# A nanobody against a clostridial Smr domain-containing protein

The surface covered by this nanobody comprised a strand near the target's N-terminus, a neighbouring helix and the adjoining loops. The target was an Smr domain-containing protein from Clostridia, possibly just one domain of it. Nothing was measured, and all structures and binding effects here were computed.

Target sequence: MNAGIWELDLHGKNVLQAKQEVDAALKKADSSVYRLRIIHGFHGGTGIRSMLQEEYSYGREPKVKRIQGGVNPGITELVLRDY

Starting nanobody: QVQLVESGGGSVQAGGSLRLSCAASGNTSTVYSYGWFRQAPGKEREGVAALLTSDGGTYYADSVKGRFTVSLDNAKNTVYLQMNSLKPEDTALYYCAALKLSLRLGVLRPKVYDYWGQGTQVTVSA

This is the structural model for those sequences.
């Protein structure tokens, strides 16, 4: 069941665009959304991945409980709720 | 903002076809997904189909897969829903919606959408 997972496709976006979409998605997410999965890619650079680590780690964004890697290096997950 | 105007609704017998149109105007460069939704009397609004503007990826509710096709004409900023093999249970008010996020999972959820059309009625008789 993936009703509580949103998947945001940021391939091809620059870091500023990516941050804007992540912030907008976080604003839209209510208590039914426990995970925001970010698809950002891996080859050709780590700009979006690095931005996610910098902006959403260590409680810098209160809605994000922790950040973790996805099923591959081109995917990062923002955990919004734990059970 | 973004304005959305649906057209093409009407009455048709079961097994028939209709094509809905949604003309988008305004600040459409900020739209990353278009969706079609429907609401029958006494029921909640539900996602039918969606299209991502970046790669043209499409998403469908299980109940319409293989029968409905969503598409976008970029030159006209018009989203279409081709509805084939219509059934009485497809009877509903159909809405076009626009979303300022590049969502894949979650794209069929009505509550994420930013702009809505007025709706166009589709009635399918047995």
């Amino acid at each position: 069941m993936n009703a509580g997972i949103w998947e945001l496709d940021l391939h091809g976006k620059n870091v500023l665009q990516a941050k804007q979409e992540v912030d907008a998605a976080l604003k839209k997410a209510d208590s039914s959304v426990y995970r925001l999965r970010i698809i950002h890619g891996f080859h050709g650079g780590t700009g979006i991945r690095s931005m996610l680590q910098e902006e959403y780690s260590y409680g810098r964004e209160p809605k994000v409980k922790r950040i973790q890697g996805g099923v591959n290096p081109g995917i990062t997950e923002l955990v919004l709720r734990d059970y | 903002q973004v304005q959305l105007v649906e057209s093409g609704g009407g009455s048709v017998q079961a097994g028939g076809s209709l094509r809905l149109s949604c003309a988008a105007s305004g600040n459409t460069s900020t739209v990353y997904s278009y969706g079609w939704f429907r609401q029958a009397p006494g029921k909640e609004r539900e996602g039918v189909a969606a299209l991502l503007t970046s790669d043209g990826g499409t998403y469908y509710a299980d109940s319409v897969k293989g029968r409905f096709t969503v598409s976008l004409d970029n030159a006209k900023n018009t989203v279409y829903l081709q509805m084939n093999s219509l059934k009485p249970e497809d009877t509903a008010l159909y809405y076009c919606a626009a979303l300022k996020l590049s969502l894949r999972l979650g794209v069929l959820r009505p509550k994420v959408y930013d702009y809505w059309g007025q709706g166009t009625q589709v009635t399918v008789s047995a």

Numbering ran sequentially along each chain, with no antibody scheme. Initially, the binder's CDR3 loop paired with the target strand at E7 and D9 and touched the target helix between E21 and K28. Each variant was made from and compared with the parent sequence, meaning the best design so far. All mutations were in the binder, in CDR3 unless noted.

## Variant 1

L103Y+R104N+L105N+R109F was predicted to yield a much looser binder. No reliable pose emerged. The parent's leucines had packed against target W6 and its R104 had formed a salt bridge with target E7, so making this stretch more polar may have undermined the interface.

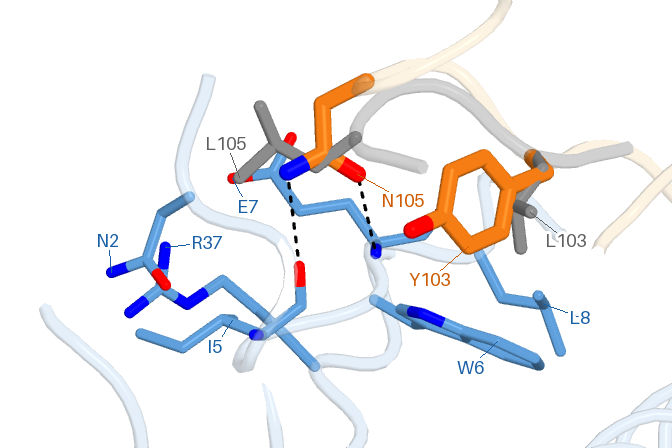
L105N and L103Y near target W6, E7 and L8, with old side chains in gray, new ones in orange and target residues in blue. Dashes in these pictures mark polar contacts in a single prediction; a bond that most other predictions lack is treated as absent in the text.

## Variant 2

For S102D+L105A, the predicted call was reduced binding. Binder S102 had hydrogen-bonded to target K13 and E21. Aspartate kept only the backbone pairing with target D9 among those bonds and put a negative charge beside that acid, a likely penalty. The smaller A105 still touched the target strand but lost its backbone bond to E7.

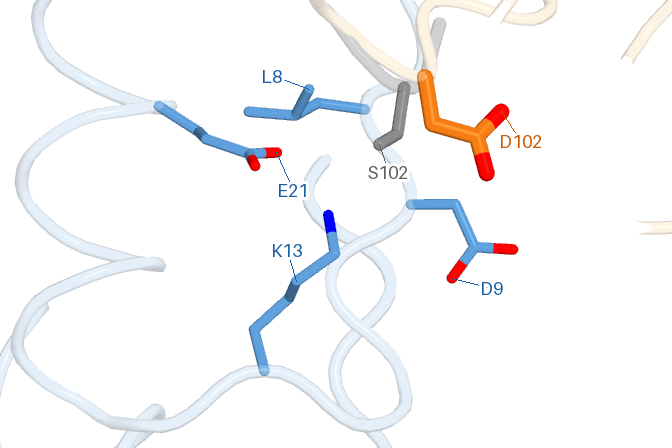
S102D beside target D9, K13 and E21.

## Variant 3

G106F+V112E gave far weaker computed binding. Binder F106 packed against target W6, which glycine had only grazed. Binder E112 gained a salt bridge to target K28 but gave up valine's packing on W6 and backbone bond to K28. An exposed ion pair may have been poor compensation for that nonpolar contact.

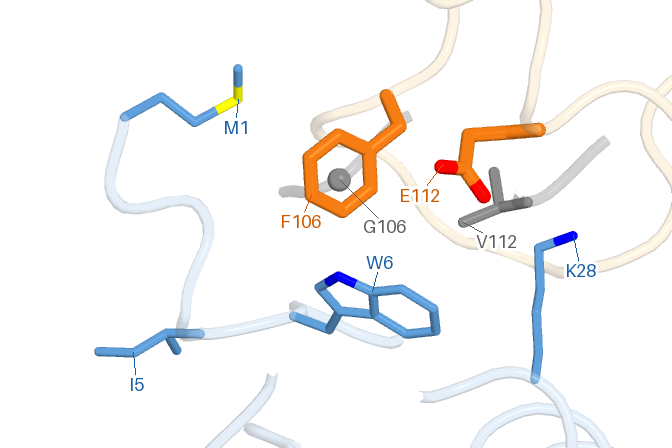
V112E and G106F with target W6 and K28.

## Variant 4

Judged against the parent, R109H+K111L conferred essentially no change in predicted binding and was not kept. Histidine exchanged arginine's hydrogen bond to the target A3 backbone for packing on target W6 and a bond to target S32. Leucine reduced a salt bridge with target D30 to simple packing, and binder R104 lost its salt bridge to target E7. Gains and losses may have cancelled.

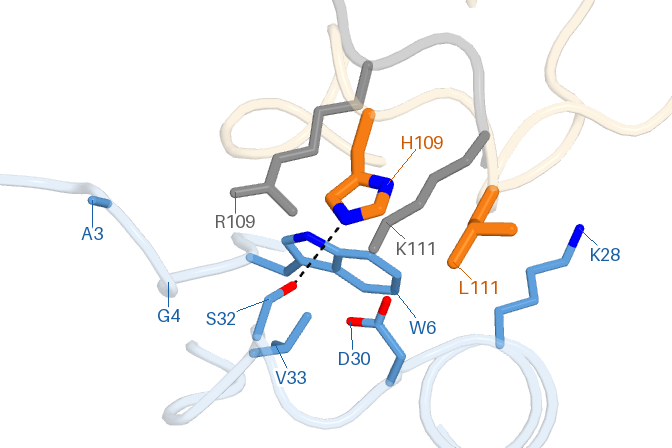
R109H and K111L among target A3, W6, D30 and S32.

## Variant 5

Predicted affinity following L99Y+L101E decreased sharply. Binder position 99 barely reached target K28 with either side chain. Binder L101 had lain across target E21, A24, A25 and K28, whereas glutamate packed only on A24 and formed a salt bridge with K28. This patch of alanines and side-chain stems probably suited a nonpolar partner better.

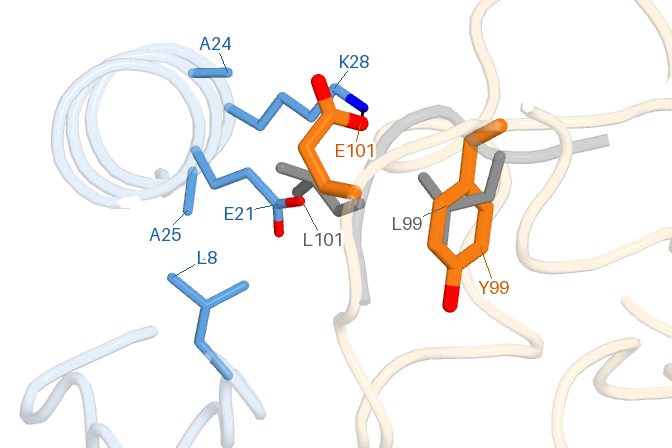
L101E and L99Y by target E21, A24, A25 and K28.

## Variant 6

L52I+R109H yielded a tighter binder in the model and became the parent sequence. Binder position 52, in CDR2, had no stable target contact before or after. Binder H109 again traded the bond to target A3 for packing on target W6, and binder L105 gained contact with target N2. Ring against ring was a plausible benefit, although R109H was never tested alone.

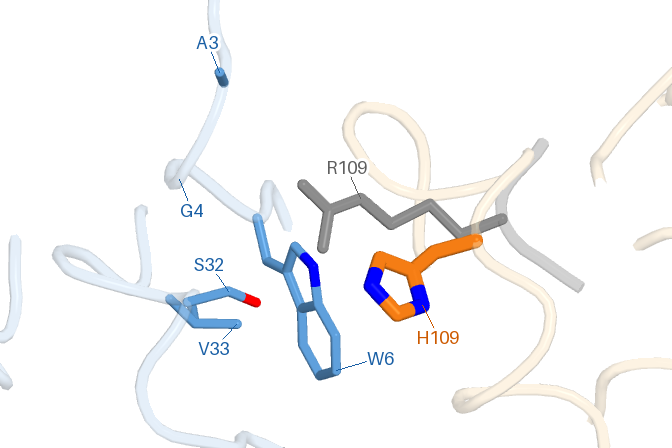
R109H near target A3 and W6.

## Variant 7

The prediction for Y113N+D114G was greatly reduced binding. Binder N113 gained a backbone hydrogen bond to target K28, which tyrosine had hardly touched, but binder V112 lost its own. Glycine removed the salt bridge from binder D114 to K28 and may also have loosened the base of CDR3.

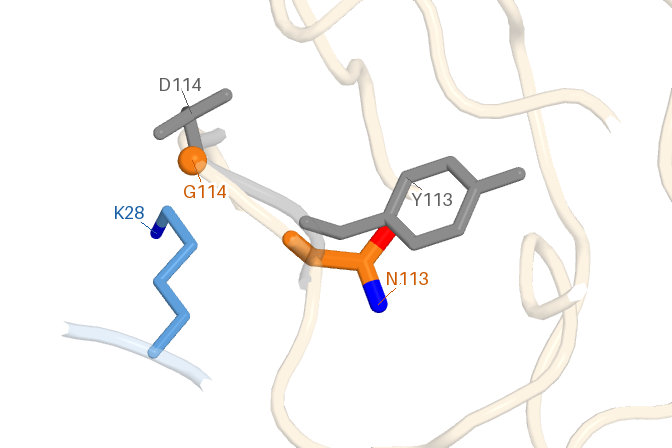
Y113N and D114G next to target K28.

## Variant 8

Computed binding for L101G+L105I was far weaker, and the complex could not be modelled with confidence. Glycine removed the side chain that had covered the target helix. Isoleucine added branching close to the backbone where binder L105 had paired with target E7. Either could have contributed.

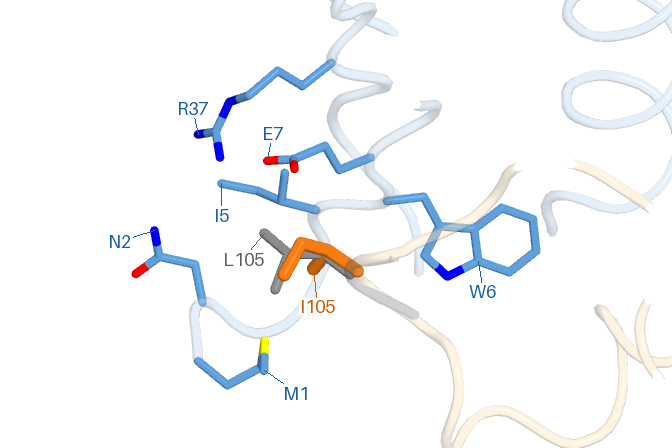
L105I near target N2, W6 and E7.

## Variant 9

Relative to the parent, S102G+L105D conferred greatly diminished predicted binding. Binder G102 still paired with target D9 but lost the bonds to target K13 and E21. Binder D105 put like charge beside target E7, and both it and binder R104 lost their backbone bonds there. Repulsion may have helped peel CDR3 off the strand.

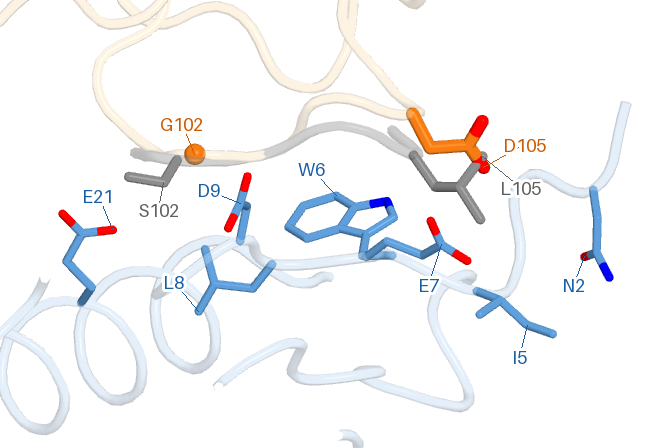
S102G and L105D along target E7, D9 and E21.

## Variant 10

Modelled affinity after L101F+L103E fell steeply, with no dependable pose. The parent's leucines had covered the target helix and target W6, E7 and L8. Phenylalanine added bulk against the helix, while glutamate brought charge into a largely nonpolar site, probably at a cost in lost hydration.

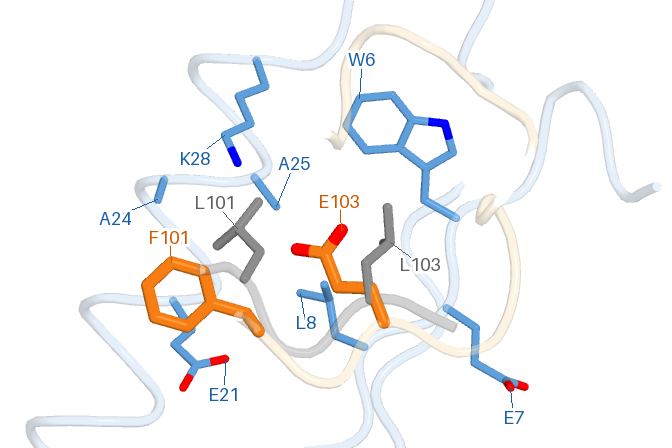
L101F and L103E with target W6, L8, A24 and A25.

## Variant 11

Y32N+G57I+K100L+K111N produced a binder predicted to be tighter, and all four mutations were carried forward. Binder positions 32 (CDR1), 57 (CDR2) and 100 had little or no target contact before or after. Binder N111 replaced lysine's salt bridge to target D30 with a hydrogen bond, and binder H109 also bonded to D30. Binder R104 gained packing on target E7 but lost a salt bridge to target D9. These exchanges did not clearly explain the gain.

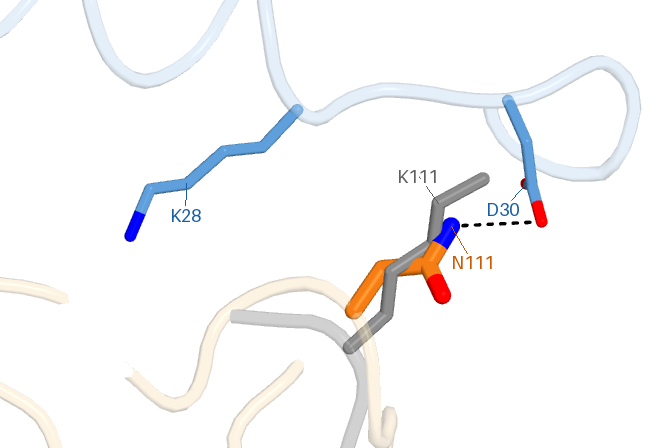
K111N beside target K28 and D30.

## Variant 12

For L103F+V107L, the predicted call was enhanced binding, and this became the parent sequence. Binder L103 had packed only on target L8 in the previous parent, whereas phenylalanine reached target W6, L8 and A25, taking over the A25 contact from binder L101. Position 107 made no lasting contact either way. Better filling between strand and helix was the likeliest explanation, despite lost hydrogen bonds from binder N111 and V112.

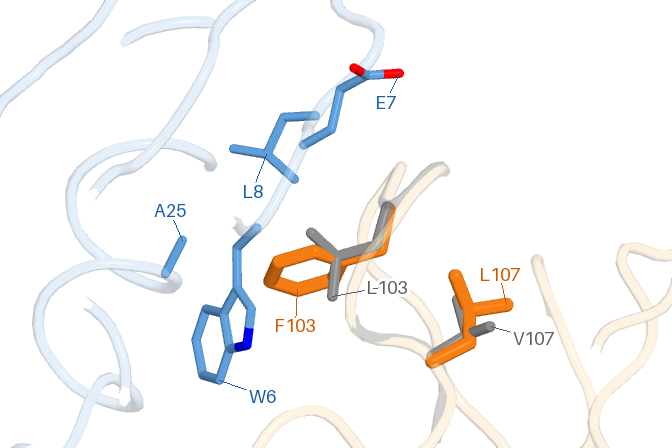
L103F and V107L with target W6, L8 and A25.

## Variant 13

S102T+V112L gave much weaker computed binding. Like serine, binder T102 bonded to target D9 and E21, and it added target K13, though its backbone bond to E21 disappeared. Binder L112 kept the packing on target W6 and added a backbone bond to target K28. The contacts did not account for so large a drop.

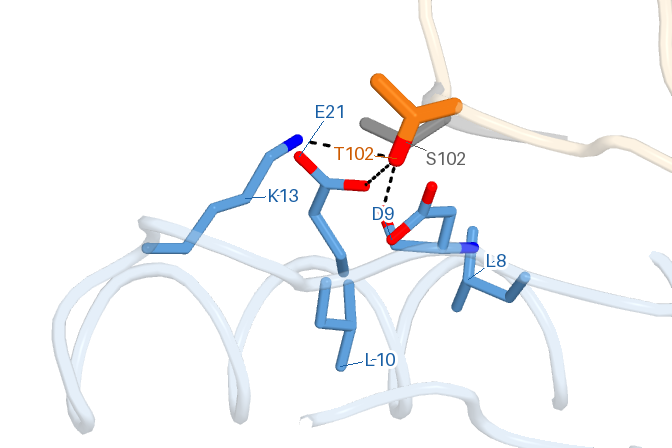
S102T near target D9, K13 and E21.

## Variant 14

Against the parent, F103W+R104G conferred severely diminished predicted binding, with no trustworthy pose. Tryptophan may have been too large for the space that binder F103 had filled. Glycine removed arginine's packing on target E7 and D9 and added flexibility to the paired backbone.

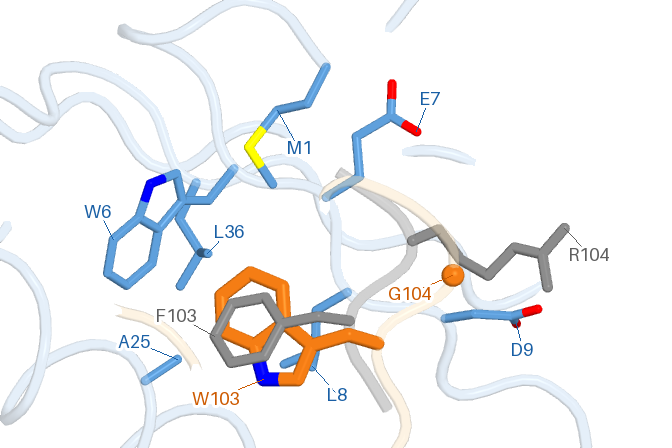
F103W and R104G by target W6, E7, L8 and D9.

## Variant 15

Predicted affinity following L105V+N111P decreased greatly. Binder V105 still touched target E7 but lost the backbone pairing. Proline lost asparagine's hydrogen bond to the target K28 backbone, and binder H109 no longer bonded to target D30. Both the strand and loop attachments appeared to suffer.

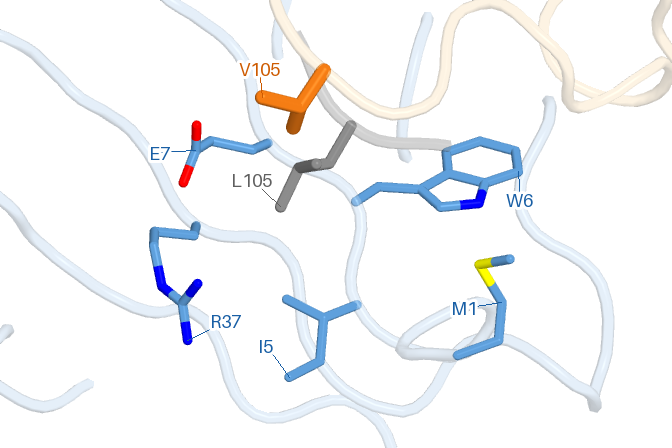
L105V beside target W6 and E7.

## Variant 16

F103L+N111Q yielded a looser binder in the model. Binder L103 kept target W6 and L8 but no longer reached target A25. The longer Q111 packed on W6 instead of bonding to the target K28 backbone. The result fitted a preference for phenylalanine at 103, though it did not isolate it.

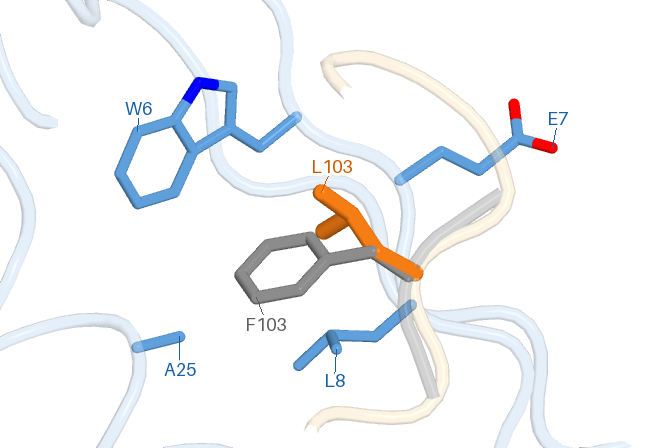
F103L with target W6, L8 and A25.

## Variant 17

The call for L101I+R104H was a large predicted reduction in binding. Binder I101 touched the same helix residues as leucine. Binder H104 kept the backbone pairing with target E7 and added a hydrogen bond to it, but no longer packed on target D9. Losing arginine's reach and positive charge over these acids may have mattered.

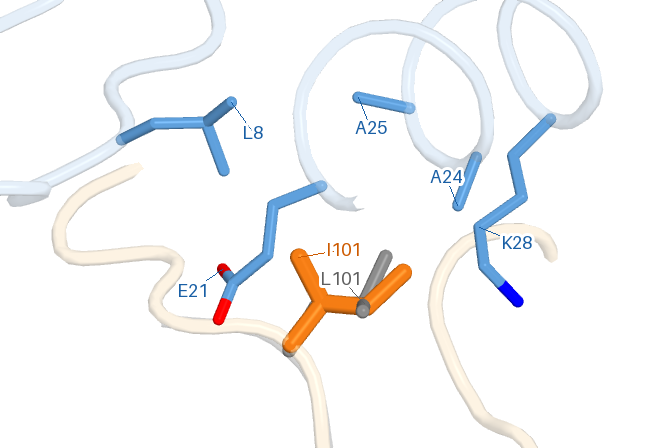
L101I against target E21, A24 and K28.

## Variant 18

Computed binding for G106E+Y113H was far weaker. Binder position 113 stayed at the fringe of target K28. Unlike glycine, binder E106 packed on target W6 and bonded to the target E7 backbone, but binder L105 lost its pairing with E7 and binder H109 lost contact with W6 and target D30. A side chain at 106 may have displaced its neighbours.

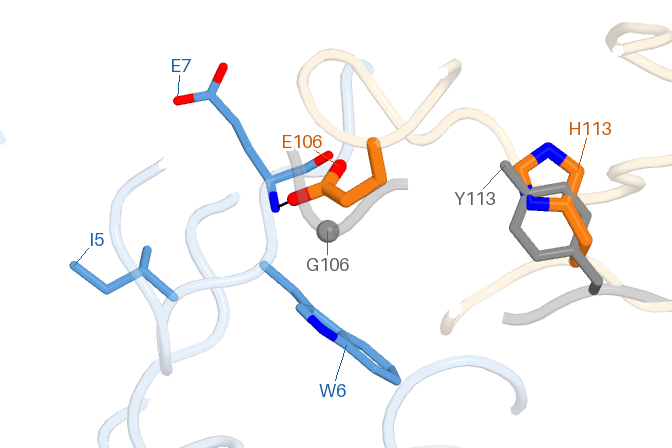
G106E and Y113H with target I5, W6 and E7.

## Variant 19

Compared with the parent, N32Q+F103L+L105G+H109R conferred much poorer predicted binding. Binder Q32, in CDR1, gained a hydrogen bond to target K13. However, binder L103 fell short of target A25, G105 lost its hold on target E7, and R109 gave up histidine's packing on target W6 and bonds to target D30 and S32. The combined losses probably outweighed the new bond.

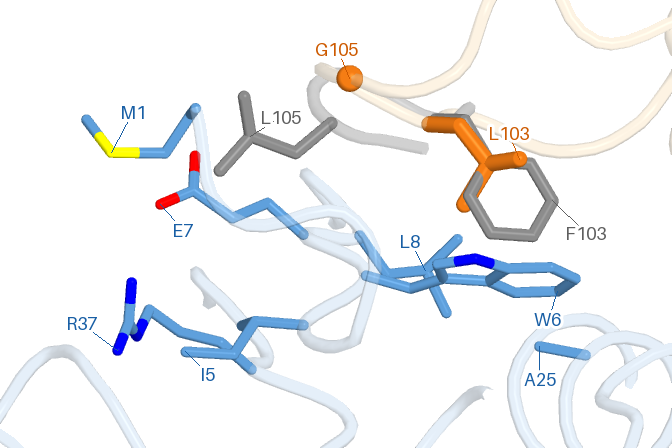
F103L and L105G near target W6, E7, L8 and A25.

## The resulting design

The best design was variant 12, which carried Y32N+L52I+G57I+K100L+L103F+V107L+R109H+K111N. It was predicted to bind far better than the starting nanobody, and its interface was modelled with confidence.

Final sequence: QVQLVESGGGSVQAGGSLRLSCAASGNTSTVNSYGWFRQAPGKEREGVAALITSDGITYYADSVKGRFTVSLDNAKNTVYLQMNSLKPEDTALYYCAALLLSFRLGLLHPNVYDYWGQGTQVTVSA

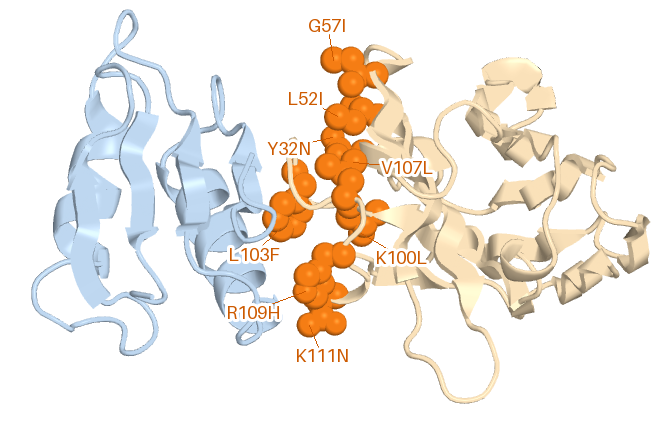
The final complex, with the target in pale blue, the binder in pale orange and side chains that differ from the start as orange spheres.

## What the predictions favored

Because mutations always came in groups, these preferences were inferences. The predictions favored a CDR3 that paired its backbone with target D9 through binder S102, and with target E7 through binder R104 and L105. The preferred side chains were a small hydroxyl at 102 facing target E21, a long basic one at 104 over the strand's acids, and leucine at 105.

Nonpolar packing flanked this pairing. Binder L101 covered the target helix, F103 filled the space among target W6, L8 and A25, and H109 and V112 also rested on W6. At the polar rim, binder H109 bonded to target D30 and S32, while N111 and D114 engaged target K28.

The predictions disfavored variants with acids at binder positions 101, 102, 103, 105 or 112, glycine in place of a contacting side chain, or a side chain at 106. Even conservative swaps at 101, 102 and 105 appeared only in variants that fared much worse, and new salt bridges to target K28 did not rescue variants that had lost nonpolar packing.